# Designing an antibody Fv against Gyc89Da

The target is soluble guanylate cyclase 89Da (Gyc89Da) from Drosophila melanogaster.

Target sequence: MYGMLYESVQHYVQEEYGVDIWRKVCHIIDCKHNSFKTHQIYPDKLMPDIAEALSACTGESFDFCMNFFGRCFVRFFSNFGYDKMIRSTGRYFCDFLQSIDNIHLIMRFTYPKMKSPSMQLTNMDDNGAVILYRSSRTGMSKYLIGQMTEVAREFYGLEIKAYVIESQNDISGGTAGPIKLTDGPLTVIVKYRLDFD

Starting Fv, numbered sequentially along each chain: VH: EVQLVESGGGLVQPGGSLRLSCAASGFTFSKYWMHWLRQVPGKGPVWVSRIYSDGTRTNYADSVRGRFTISRDNANNTLFLQMNSLRADDTALYFCARGYKGSWYFDYWGQGTPVTVSS VL: EIVLTQSPVTLSVSPGERVTLSCRASQSVDSYLAWYQQKLGQGPRLLIYGASTRATDIPARFSGSGSETEFTLTISSLQSEDFAVYYCQQYDYWPYTFGQGTKLEIK

Co-folded model of the target and the binder:
């Protein structure tokens, strides 16, 4: 993952829990970084490792920490101008949901090594939506739920309840990493239900 | 001056319920995380529960999870602990204490309210 | 979870004496250690946080030192109001835990 994601985590962990909690987290994971470089690639494993350490320091669950990190990234968007990009997708949250894959294509001009999921809006009505998610990454469901919930609230004034209704080849909870294959690379497929307020 | 006053303790049978209250004054209650701790005579305090300043997030010690519920009323500067399914080993002096995010020690405590769980 | 062991359990002393109380952690807690005073019928009072920083309105006769696993609270000239039970507390790792206490009593 790009350092931009980890910058968001550091910033909001320090704001919510204090600088001393962040120092403890870095000590637990043996992280030598005083700061993350926005355009540098860091190991994907670092995100769940930070979540596990934060859980150990604060007593919050691993799943809560991953959800919180997803929310952190959305709150961090204005530092990179992505708030304008999101607002340009249309008036309604479903306009954003239909535009996510195009947003990722635009972001690849700045982040050419970005590995983005495919996110397809498959159903929508007045009460909610269904998103079909495809990725090579496992264990990201709470992080993604945090992101979607925060975008809805911050940019559209919409309270949503997001949850997994189907999944294939995913790992939920305290581990993130590739699923070992028997015949070839596995694609993580997750179907999310989003209930609108 | 900062002041915390607990109430609602008493004698109760095993399996019973109590609701503790903590009246806060002398500070902006809604800006602080609040905690409950308990102490058996002759031993150190033990953390029981916390609630974040806006009341939207709560955490519990494993020994009380599912039985105790922490809540707050920021309009009336009051902290609560609803204790259900009480056991003999819940017998202790119960304190409310003030915390601040990023400060994981307890800078002000009440006088305590005693809870006795026995037949 | 982290166990804090205080010594001595009880200390009999006279006013005016210098006293030193010890707290040992079962693993490193860096400097995330607090000290409290508790008098009979009262709640604990925060004395020291961060191992060595005095809390608001705490007299200068109270001082803390140490790091990692070994910590001390020193009272440089004991006053009559200082007879109480003293607790250390770590706040490095969840759950945050207290020592069993040291009772300071008049000789």
């Amino acid at each position: 993952m790009y350092g931009m994601l980890y910058e968001s985590v550091q910033h909001y962990v320090q704001e919510e829990y204090g600088v001393d909690i962040w120092r403890k987290v870095c000590h637990i994971i043996d992280c030598k970084h005083n700061s993350f470089k926005t355009h540098q690639i860091y190991p994907d494993k670092l995100m769940p490792d930070i979540a596990e350490a934060l859980s150990a320091c604060t007593g919050e669950s691993f799943d809560f920490c991953m959800n919180f990190f997803g929310r952190c990234f959305v709150r961090f968007f204005s530092n990179f101008g992505y708030d304008k990009m999101i607002r340009s997708t249309g008036r309604y949250f479903c306009d954003f949901l239909q535009s996510i894959d195009n947003i990722h294509l635009i972001m690849r001009f700045t982040y050419p090594k970005m590995k983005s999921p495919s996110m397809q809006l498959t159903n929508m009505d007045d009460n909610g939506a269904v998103i079909l998610y495809r990725s090579s990454r496992t264990g990201m469901s709470k992080y993604l739920i945090g992101q979607m919930t925060e975008v809805a609230r911050e940019f559209y004034g919409l309270e949503i309840k997001a949850y997994v209704i189907e999944s294939q080849n995913d790992i939920s909870g305290g581990t993130a990493g590739p699923i070992k294959l028997t015949d070839g690379p596995l694609t993580v497929i997750v179907k999310y239900r989003l209930d609108f307020d | 001056e900062v002041q915390l006053v607990e109430s609602g303790g008493g004698l109760v049978q095993p399996g019973g319920s109590l609701r503790l209250s903590c009246a806060a004054s002398g500070f902006t209650f809604s800006k602080y995380w609040m905690h409950w701790l308990r102490q058996v005579p002759g031993k150190g305090p033990v953390w029981v529960s916390r609630i974040y300043s806006d009341g939207t997030r709560t955490n519990y010690a494993d020994s009380v999870r599912g039985r105790f519920t922490i809540s707050r009323d920021n309009a009336n500067n009051t902290l609560f602990l609803q204790m259900n399914s009480l056991r003999a080993d819940d017998t202790a002096l119960y304190f409310c204490a003030r915390g601040y995010k990023g400060s994981w020690y307890f800078d002000y405590w009440g006088q305590g309210t005693p809870v006795t769980v026995s037949s | 979870e982290i166990v804090l062991t205080q010594s001595p359990v009880t200390l009999s002393v006279s006013p005016g004496e210098r006293v030193t109380l010890s707290c040992r952690a079962s693993q490193s807690v860096d400097s995330y250690l607090a000290w409290y005073q508790q008098k009979l019928g009262q709640g604990p009072r925060l004395l020291i946080y961060g191992a060595s920083t005095r809390a608001t309105d705490i007299p200068a006769r109270f001082s803390g030192s140490g790091s990692e696993t070994e910590f001390t609270l020193t009272i440089s000239s004991l006053q009559s109001e200082d007879f109480a039970v003293y607790y250390c507390q770590q706040y490095d790792y969840w759950p945050y835990t207290f020592g069993q206490g040291t009772k300071l009593e008049i000789k």

All structures and binding outcomes here are computed predictions, not measurements.

## Variant 1

Q: The starting design has no reliable pose, so its contacts are unknown. With heavy-chain K101Y+G102Q and light-chain Y32N, is it expected to hold the target any differently?

A: Yes, its predicted hold weakens. The pose remains uncertain, leaving no contacts to explain why. The starting design stays as the baseline.

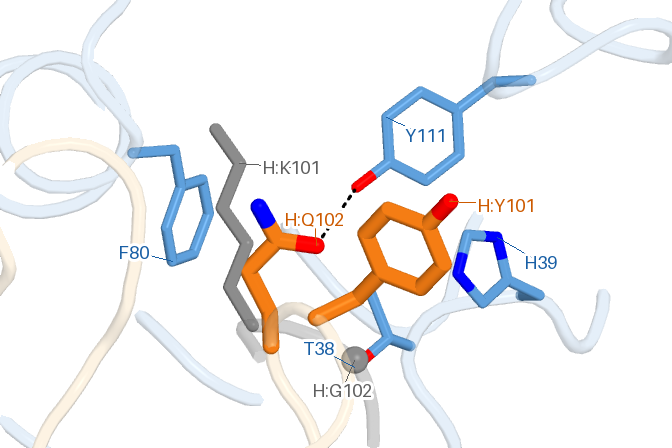
Heavy-chain K101Y+G102Q, with the old binder laid onto the new pose, showing old side chains in gray, new ones in orange and target T38, H39, F80 and Y111 in blue. The close-ups each come from a single predicted structure, whose polar contacts are dashed; some don't hold up in repeat predictions, and the text doesn't count them.

## Variant 2

Q: Starting from the same uncertain pose, is heavy-chain T56K+G99A+S103H beneficial, detrimental or neutral?

A: Highly beneficial in the prediction, and this becomes the baseline. The binder now has a credible pose, although none of the new residues steadily touches the target. The mutations at 99 and 103 may help shape CDR-H3.

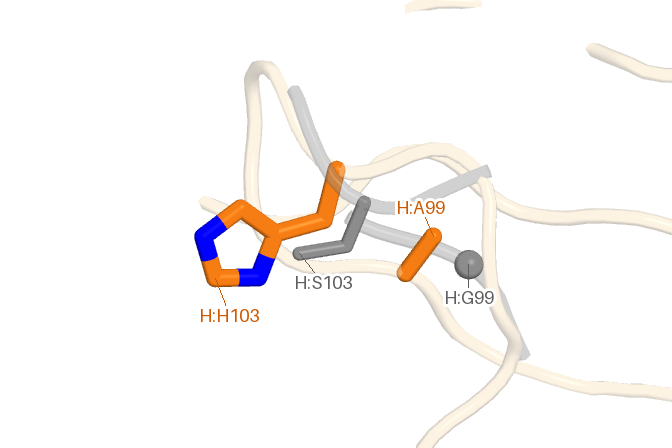
Heavy-chain G99A+S103H, with no target residue close enough to draw.

## Variant 3

Q: Is the binder predicted to bind better or worse after heavy-chain R50D+N59K and light-chain Y32H? R50 hydrogen-bonds to the backbone of target T58, N59 hydrogen-bonds to target E60, and Y32 rests against target D20 and K24.

A: Far worse, the model predicts, and the pose becomes unreliable. Aspartate cannot replace arginine as a hydrogen-bond donor, and histidine offers less packing surface than tyrosine, but any of the mutations could be responsible.

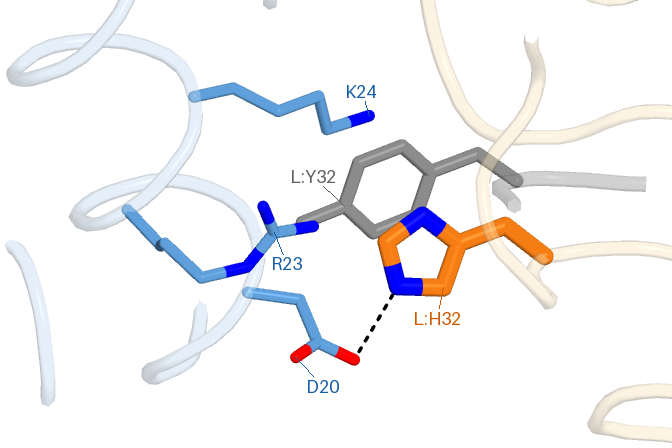
Light-chain Y32H beside target D20, R23 and K24.

## Variant 4

Q: Heavy-chain K56 makes no lasting target contact. If we revert it with K56T, does the binder's modelled hold change?

A: Yes, it is predicted to loosen. Threonine makes no lasting contact either. Lysine's advantage may come from longer-range attraction to the acidic residues of this site, and it stays.

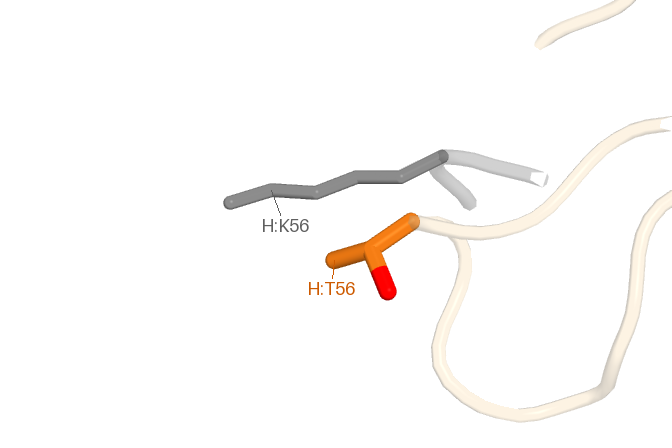
Heavy-chain K56T, with no target residue within drawing range.

## Variant 5

Q: Which label fits heavy-chain S53T with light-chain D30E: beneficial, detrimental or neutral? Neither original residue consistently touches the target.

A: Neutral, by prediction. The longer light-chain E30 reaches target H27, packing and hydrogen-bonding there, but this brings no apparent net benefit. Neither mutation is kept.

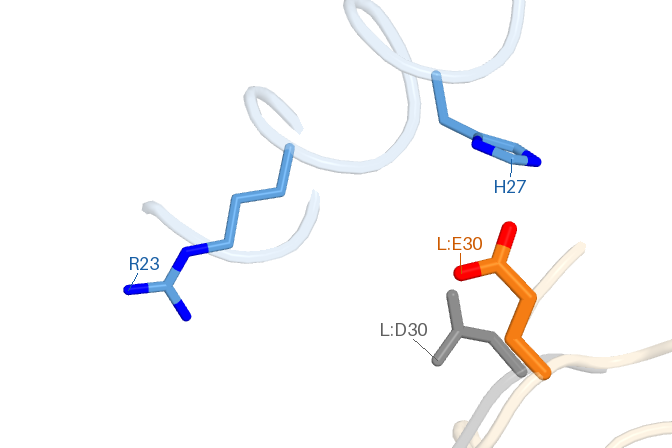
Light-chain D30E near target R23 and H27.

## Variant 6

Q: Would predicted binding be better or worse after heavy-chain D54S+K56Y+A99V, at positions without steady target contacts?

A: Better, as modelled, making this the baseline. Y56 grazes target E16, while S54 and V99 make no firm contact. Heavy-chain Y52 trades packing against target E60 for a hydrogen bond to target Y17, and heavy-chain R57 now packs against E60. The gain may reflect this adjustment of CDR-H2, though no single mutation can be credited.

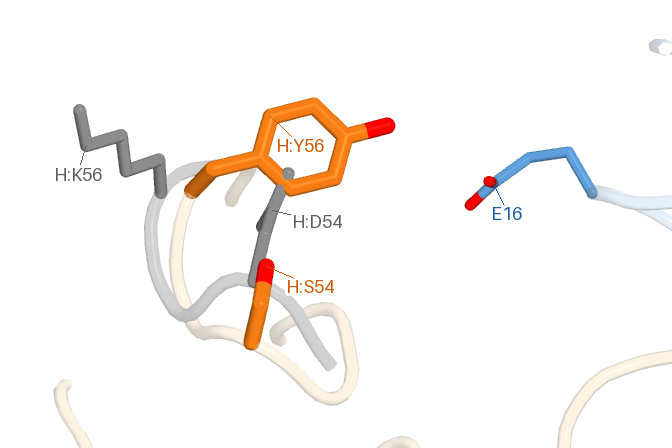
Heavy-chain D54S+K56Y with target E16.

## Variant 7

Q: Does the computed hold change with heavy-chain K101S+G102L and light-chain Y32D+W94S? K101 packs and forms a salt bridge with target E16, and G102 brushes target E16 to G18. Y32 lies against target D20 and K24. W94 covers target T58 and G59 and shares a backbone hydrogen bond with target A56.

A: Yes, the predicted hold is far weaker, with no dependable pose. Stripping out aromatic packing and a salt bridge together probably costs too much, and light-chain D32 may repel target D20.

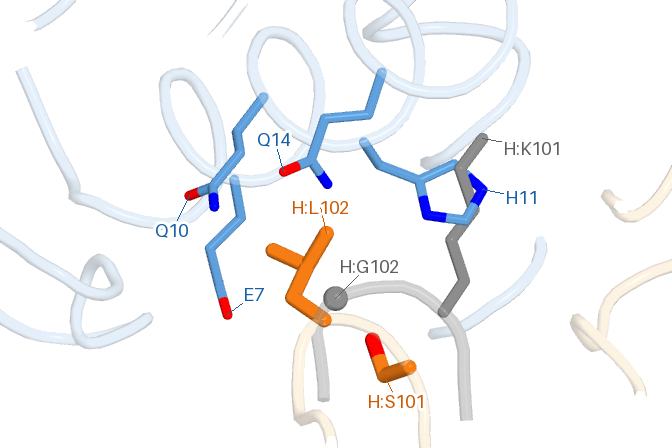
Heavy-chain K101S+G102L, with the old binder laid onto the new pose, near target E7, Q10, H11 and Q14.

## Variant 8

Q: Is heavy-chain Y56K with light-chain S31N beneficial, detrimental or neutral? Y56 skims target E16, and S31 has no regular partner on the target.

A: Neutral in the model, so the baseline stands. Neither new residue engages the target. Heavy-chain Y52 loses its hydrogen bond to target Y17 and heavy-chain R57 its packing against target E60, suggesting that these contacts are dispensable.

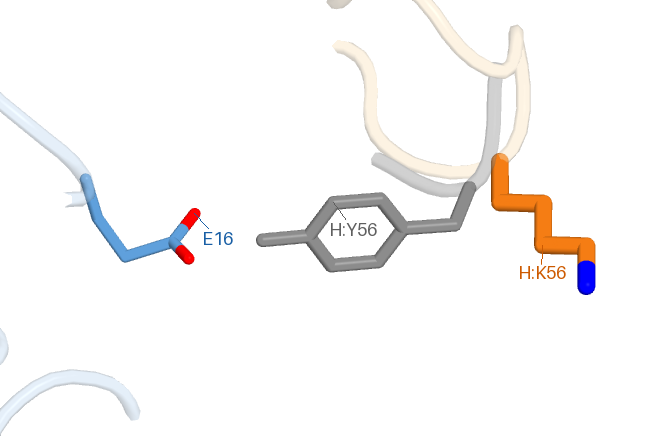
Heavy-chain Y56K near target E16.

## Variant 9

Q: Is the binder expected to do better or worse with heavy-chain H35Y+Y56K? H35 lacks a stable target contact, and Y56 only brushes target E16.

A: Neither; predicted binding is similar, and the pair is not kept. Neither Y35 nor K56 settles against the target, so the light touch on E16 again seems to matter little.

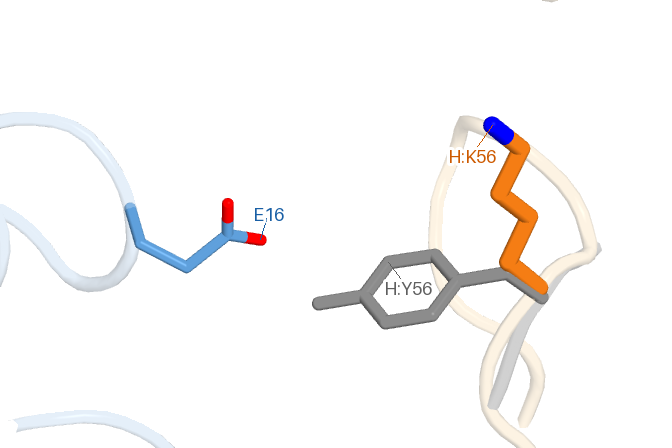
Heavy-chain Y56K alongside target E16.

## Variant 10

Q: If we swap in heavy-chain Y56H and light-chain Q89L, is the modelled hold any different? Y56 grazes target E16, while Q89 makes no persistent contact.

A: Not really; the prediction is about the same and the baseline is unchanged. Neither replacement steadily meets the target. Light-chain D92 gains a salt bridge with target K24, perhaps offsetting the lost hydrogen bond from light-chain Y96 to the backbone of target C57.

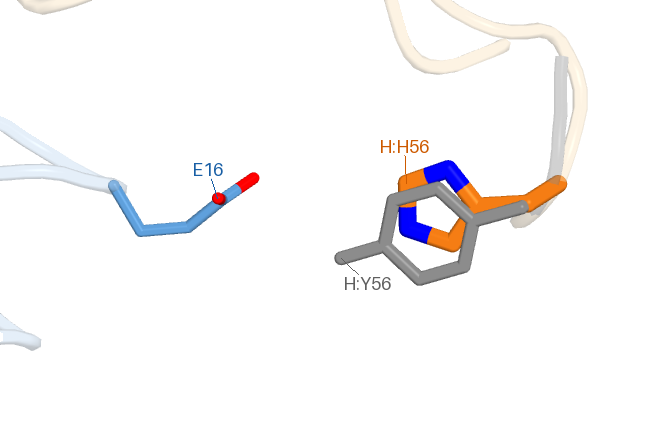
Heavy-chain Y56H with target E16.

## Variant 11

Q: Choose a label for heavy-chain K31S+Y56K with light-chain G50K+Q89L: beneficial, detrimental or neutral? Of the old residues, only Y56 touches the target, lightly, at E16.

A: Slightly beneficial, as computed, and all are carried forward. Light-chain K50 forms a salt bridge with target D20, while the other new residues make no steady contact. The bridge may supply the gain, tempered by the like charge of nearby target R23. The heavy-chain Y52 and R57 contacts lost in variant 8 disappear here too.

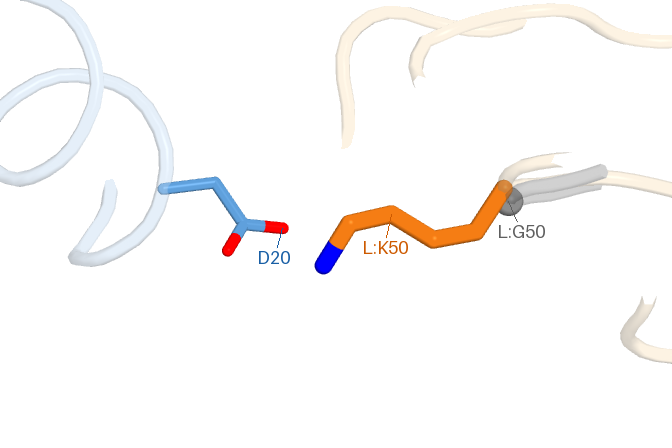
Light-chain G50K beside target D20.

## Variant 12

Q: Would predicted binding be better or worse after light-chain D30Y+K50G? In this baseline, D30 forms a salt bridge with target R23, and K50 pairs with target D20 while lying near R23.

A: Worse, according to the model. Y30 leans on target H27, but both bridges vanish. Packing is also lost between heavy-chain W33 and target Y17, and between light-chain Y93 and target I28. The new ring apparently cannot repay these losses.

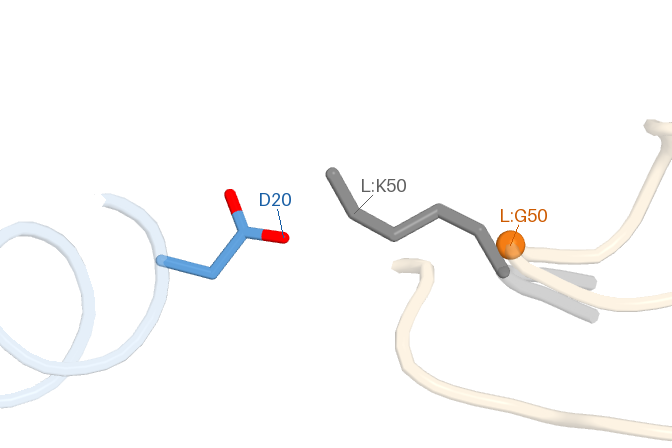
Light-chain K50G beside target D20.

## Variant 13

Q: Is the binder predicted to hold on differently with heavy-chain S31K and light-chain S31D+Y93F? Neither serine has a firm target contact, and Y93 rests on target I28.

A: Not really; the expected hold is similar, and the baseline stays. F93 packs against target I28 and A56, suggesting that the hydroxyl is optional, while neither residue 31 engages the target. Light-chain K50 loses its bridge to target D20, so that pairing may not be essential.

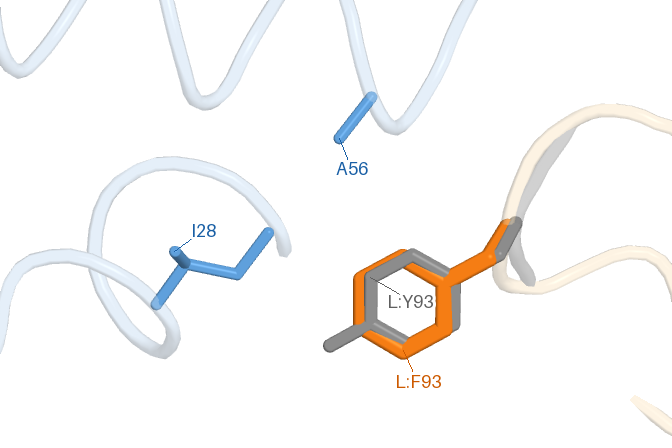
Light-chain Y93F with target I28 and A56.

## Variant 14

Q: Is heavy-chain V99T with light-chain L89F beneficial, detrimental or neutral? Neither old residue is in steady contact with the target.

A: Beneficial, by prediction, and the pair joins the baseline. No new target contact explains it. These positions lie at the bases of CDR-H3 and CDR-L3, so one or both mutations may support the binding loops from beneath.

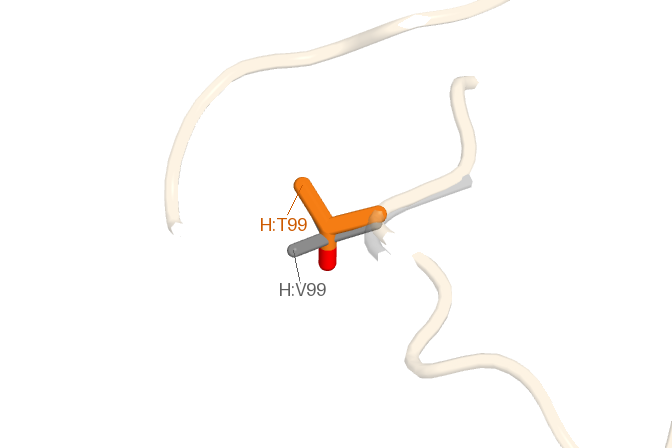
Heavy-chain V99T, with no target residue near enough to show.

## Variant 15

Q: Is the binder expected to fare better or worse after heavy-chain T99V and light-chain A34N+F89L? None of these positions has a lasting target contact.

A: Far worse, in the prediction. The replacements make no such contact either, and heavy-chain K101 stops packing against target E16. Undoing variant 14 probably explains part of the drop, and the larger, polar N34 may fit poorly between the antibody's chains.

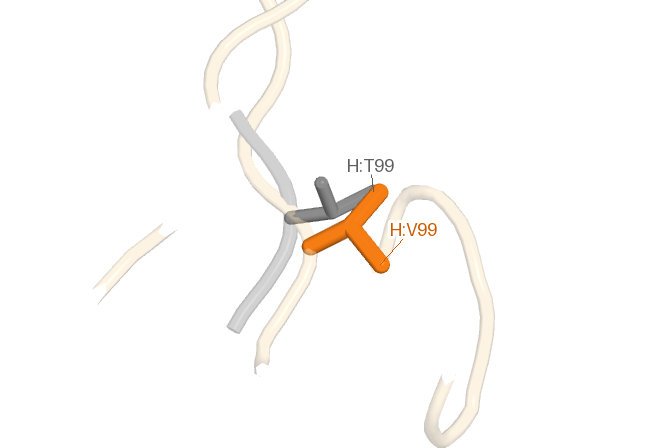
Heavy-chain T99V, with no target residue in range.

## Variant 16

Q: If we introduce heavy-chain S53P+T99V and light-chain F89L, again at positions without stable target contacts, does the predicted hold change?

A: Yes, the modelled hold falls sharply, though the new residues do not engage the target. Packing is lost from heavy-chain K101 to target E16, heavy-chain W104 to target T58 and light-chain Y32 to target D20, despite added contacts from heavy-chain Y52 and R57. Proline may distort CDR-H2, compounding the reversal of variant 14.

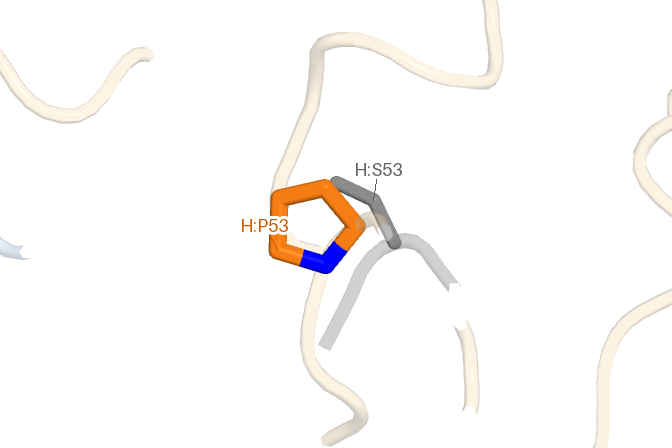
Heavy-chain S53P, with no target residue close enough to appear.

## Variant 17

Q: Heavy-chain R57 forms a salt bridge with target E60 and lies against target F64. Is R57I beneficial, detrimental or neutral?

A: Detrimental, the model predicts. Isoleucine keeps the F64 packing but cannot pair with E60, which likely drives the loss. Heavy-chain Y52 and N59 now pack against E60, and N59 shifts its hydrogen bond from E60 to the backbone of target G59. Heavy-chain K101 also loses its packing against target E16, and light-chain K50 its bridge to target D20.

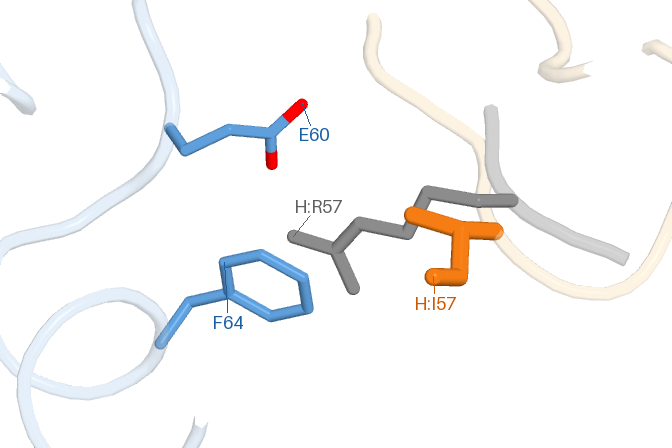
Heavy-chain R57I beside target E60 and F64.

## The overall best design

Variant 14 is the best, predicted to bind far better than the start and with a confidently modelled interface. It carries heavy-chain K31S+D54S+T56K+G99T+S103H and light-chain G50K+Q89F.

Final sequence: VH: EVQLVESGGGLVQPGGSLRLSCAASGFTFSSYWMHWLRQVPGKGPVWVSRIYSSGKRTNYADSVRGRFTISRDNANNTLFLQMNSLRADDTALYFCARTYKGHWYFDYWGQGTPVTVSS VL: EIVLTQSPVTLSVSPGERVTLSCRASQSVDSYLAWYQQKLGQGPRLLIYKASTRATDIPARFSGSGSETEFTLTISSLQSEDFAVYYCFQYDYWPYTFGQGTKLEIK

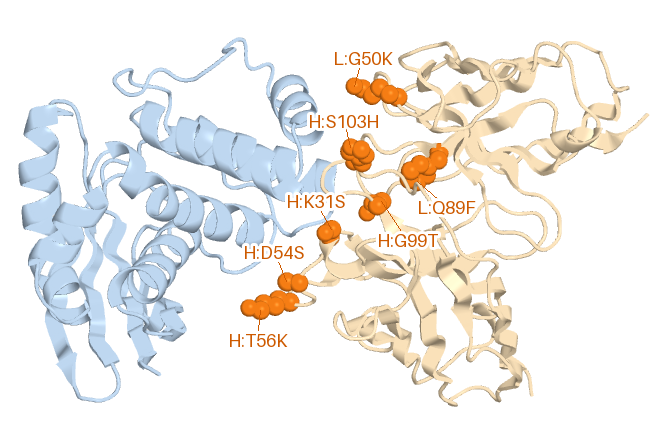
The whole final complex, with the target in pale blue, the binder in pale orange and side chains that differ from the start as orange spheres.

## What this target wants from a binder

The predictions favor aromatic side chains against the target's helices and the adjoining loop. Heavy-chain W33, Y52 and W104 gather around target Y17, with W104 also reaching target I21 and T58. Light-chain Y32 covers target D20 and K24, light-chain W94 covers target T58 and G59, and either tyrosine or phenylalanine at light-chain 93 suits target I28.

They also favor positive charges and hydrogen-bond donors facing the target's acids and backbone. Heavy-chain R57 is the clearest case, meeting target E60 alongside heavy-chain Y52 and N59. Heavy-chain R50 and light-chain Y96 bond to the backbone of target T58 and C57, respectively. Heavy-chain K101 sits against target E16, and light-chain K50 may add a little at target D20.

Behind the interface, the predictions prefer heavy-chain T99 together with light-chain F89, and lysine over threonine at heavy-chain 56. They argue against trading the charge of heavy-chain R57 for packing alone, and against combinations that shrink the contacting aromatics, reverse the charge at heavy-chain 50, or undo the T99 and F89 pair while adding light-chain N34 or heavy-chain P53.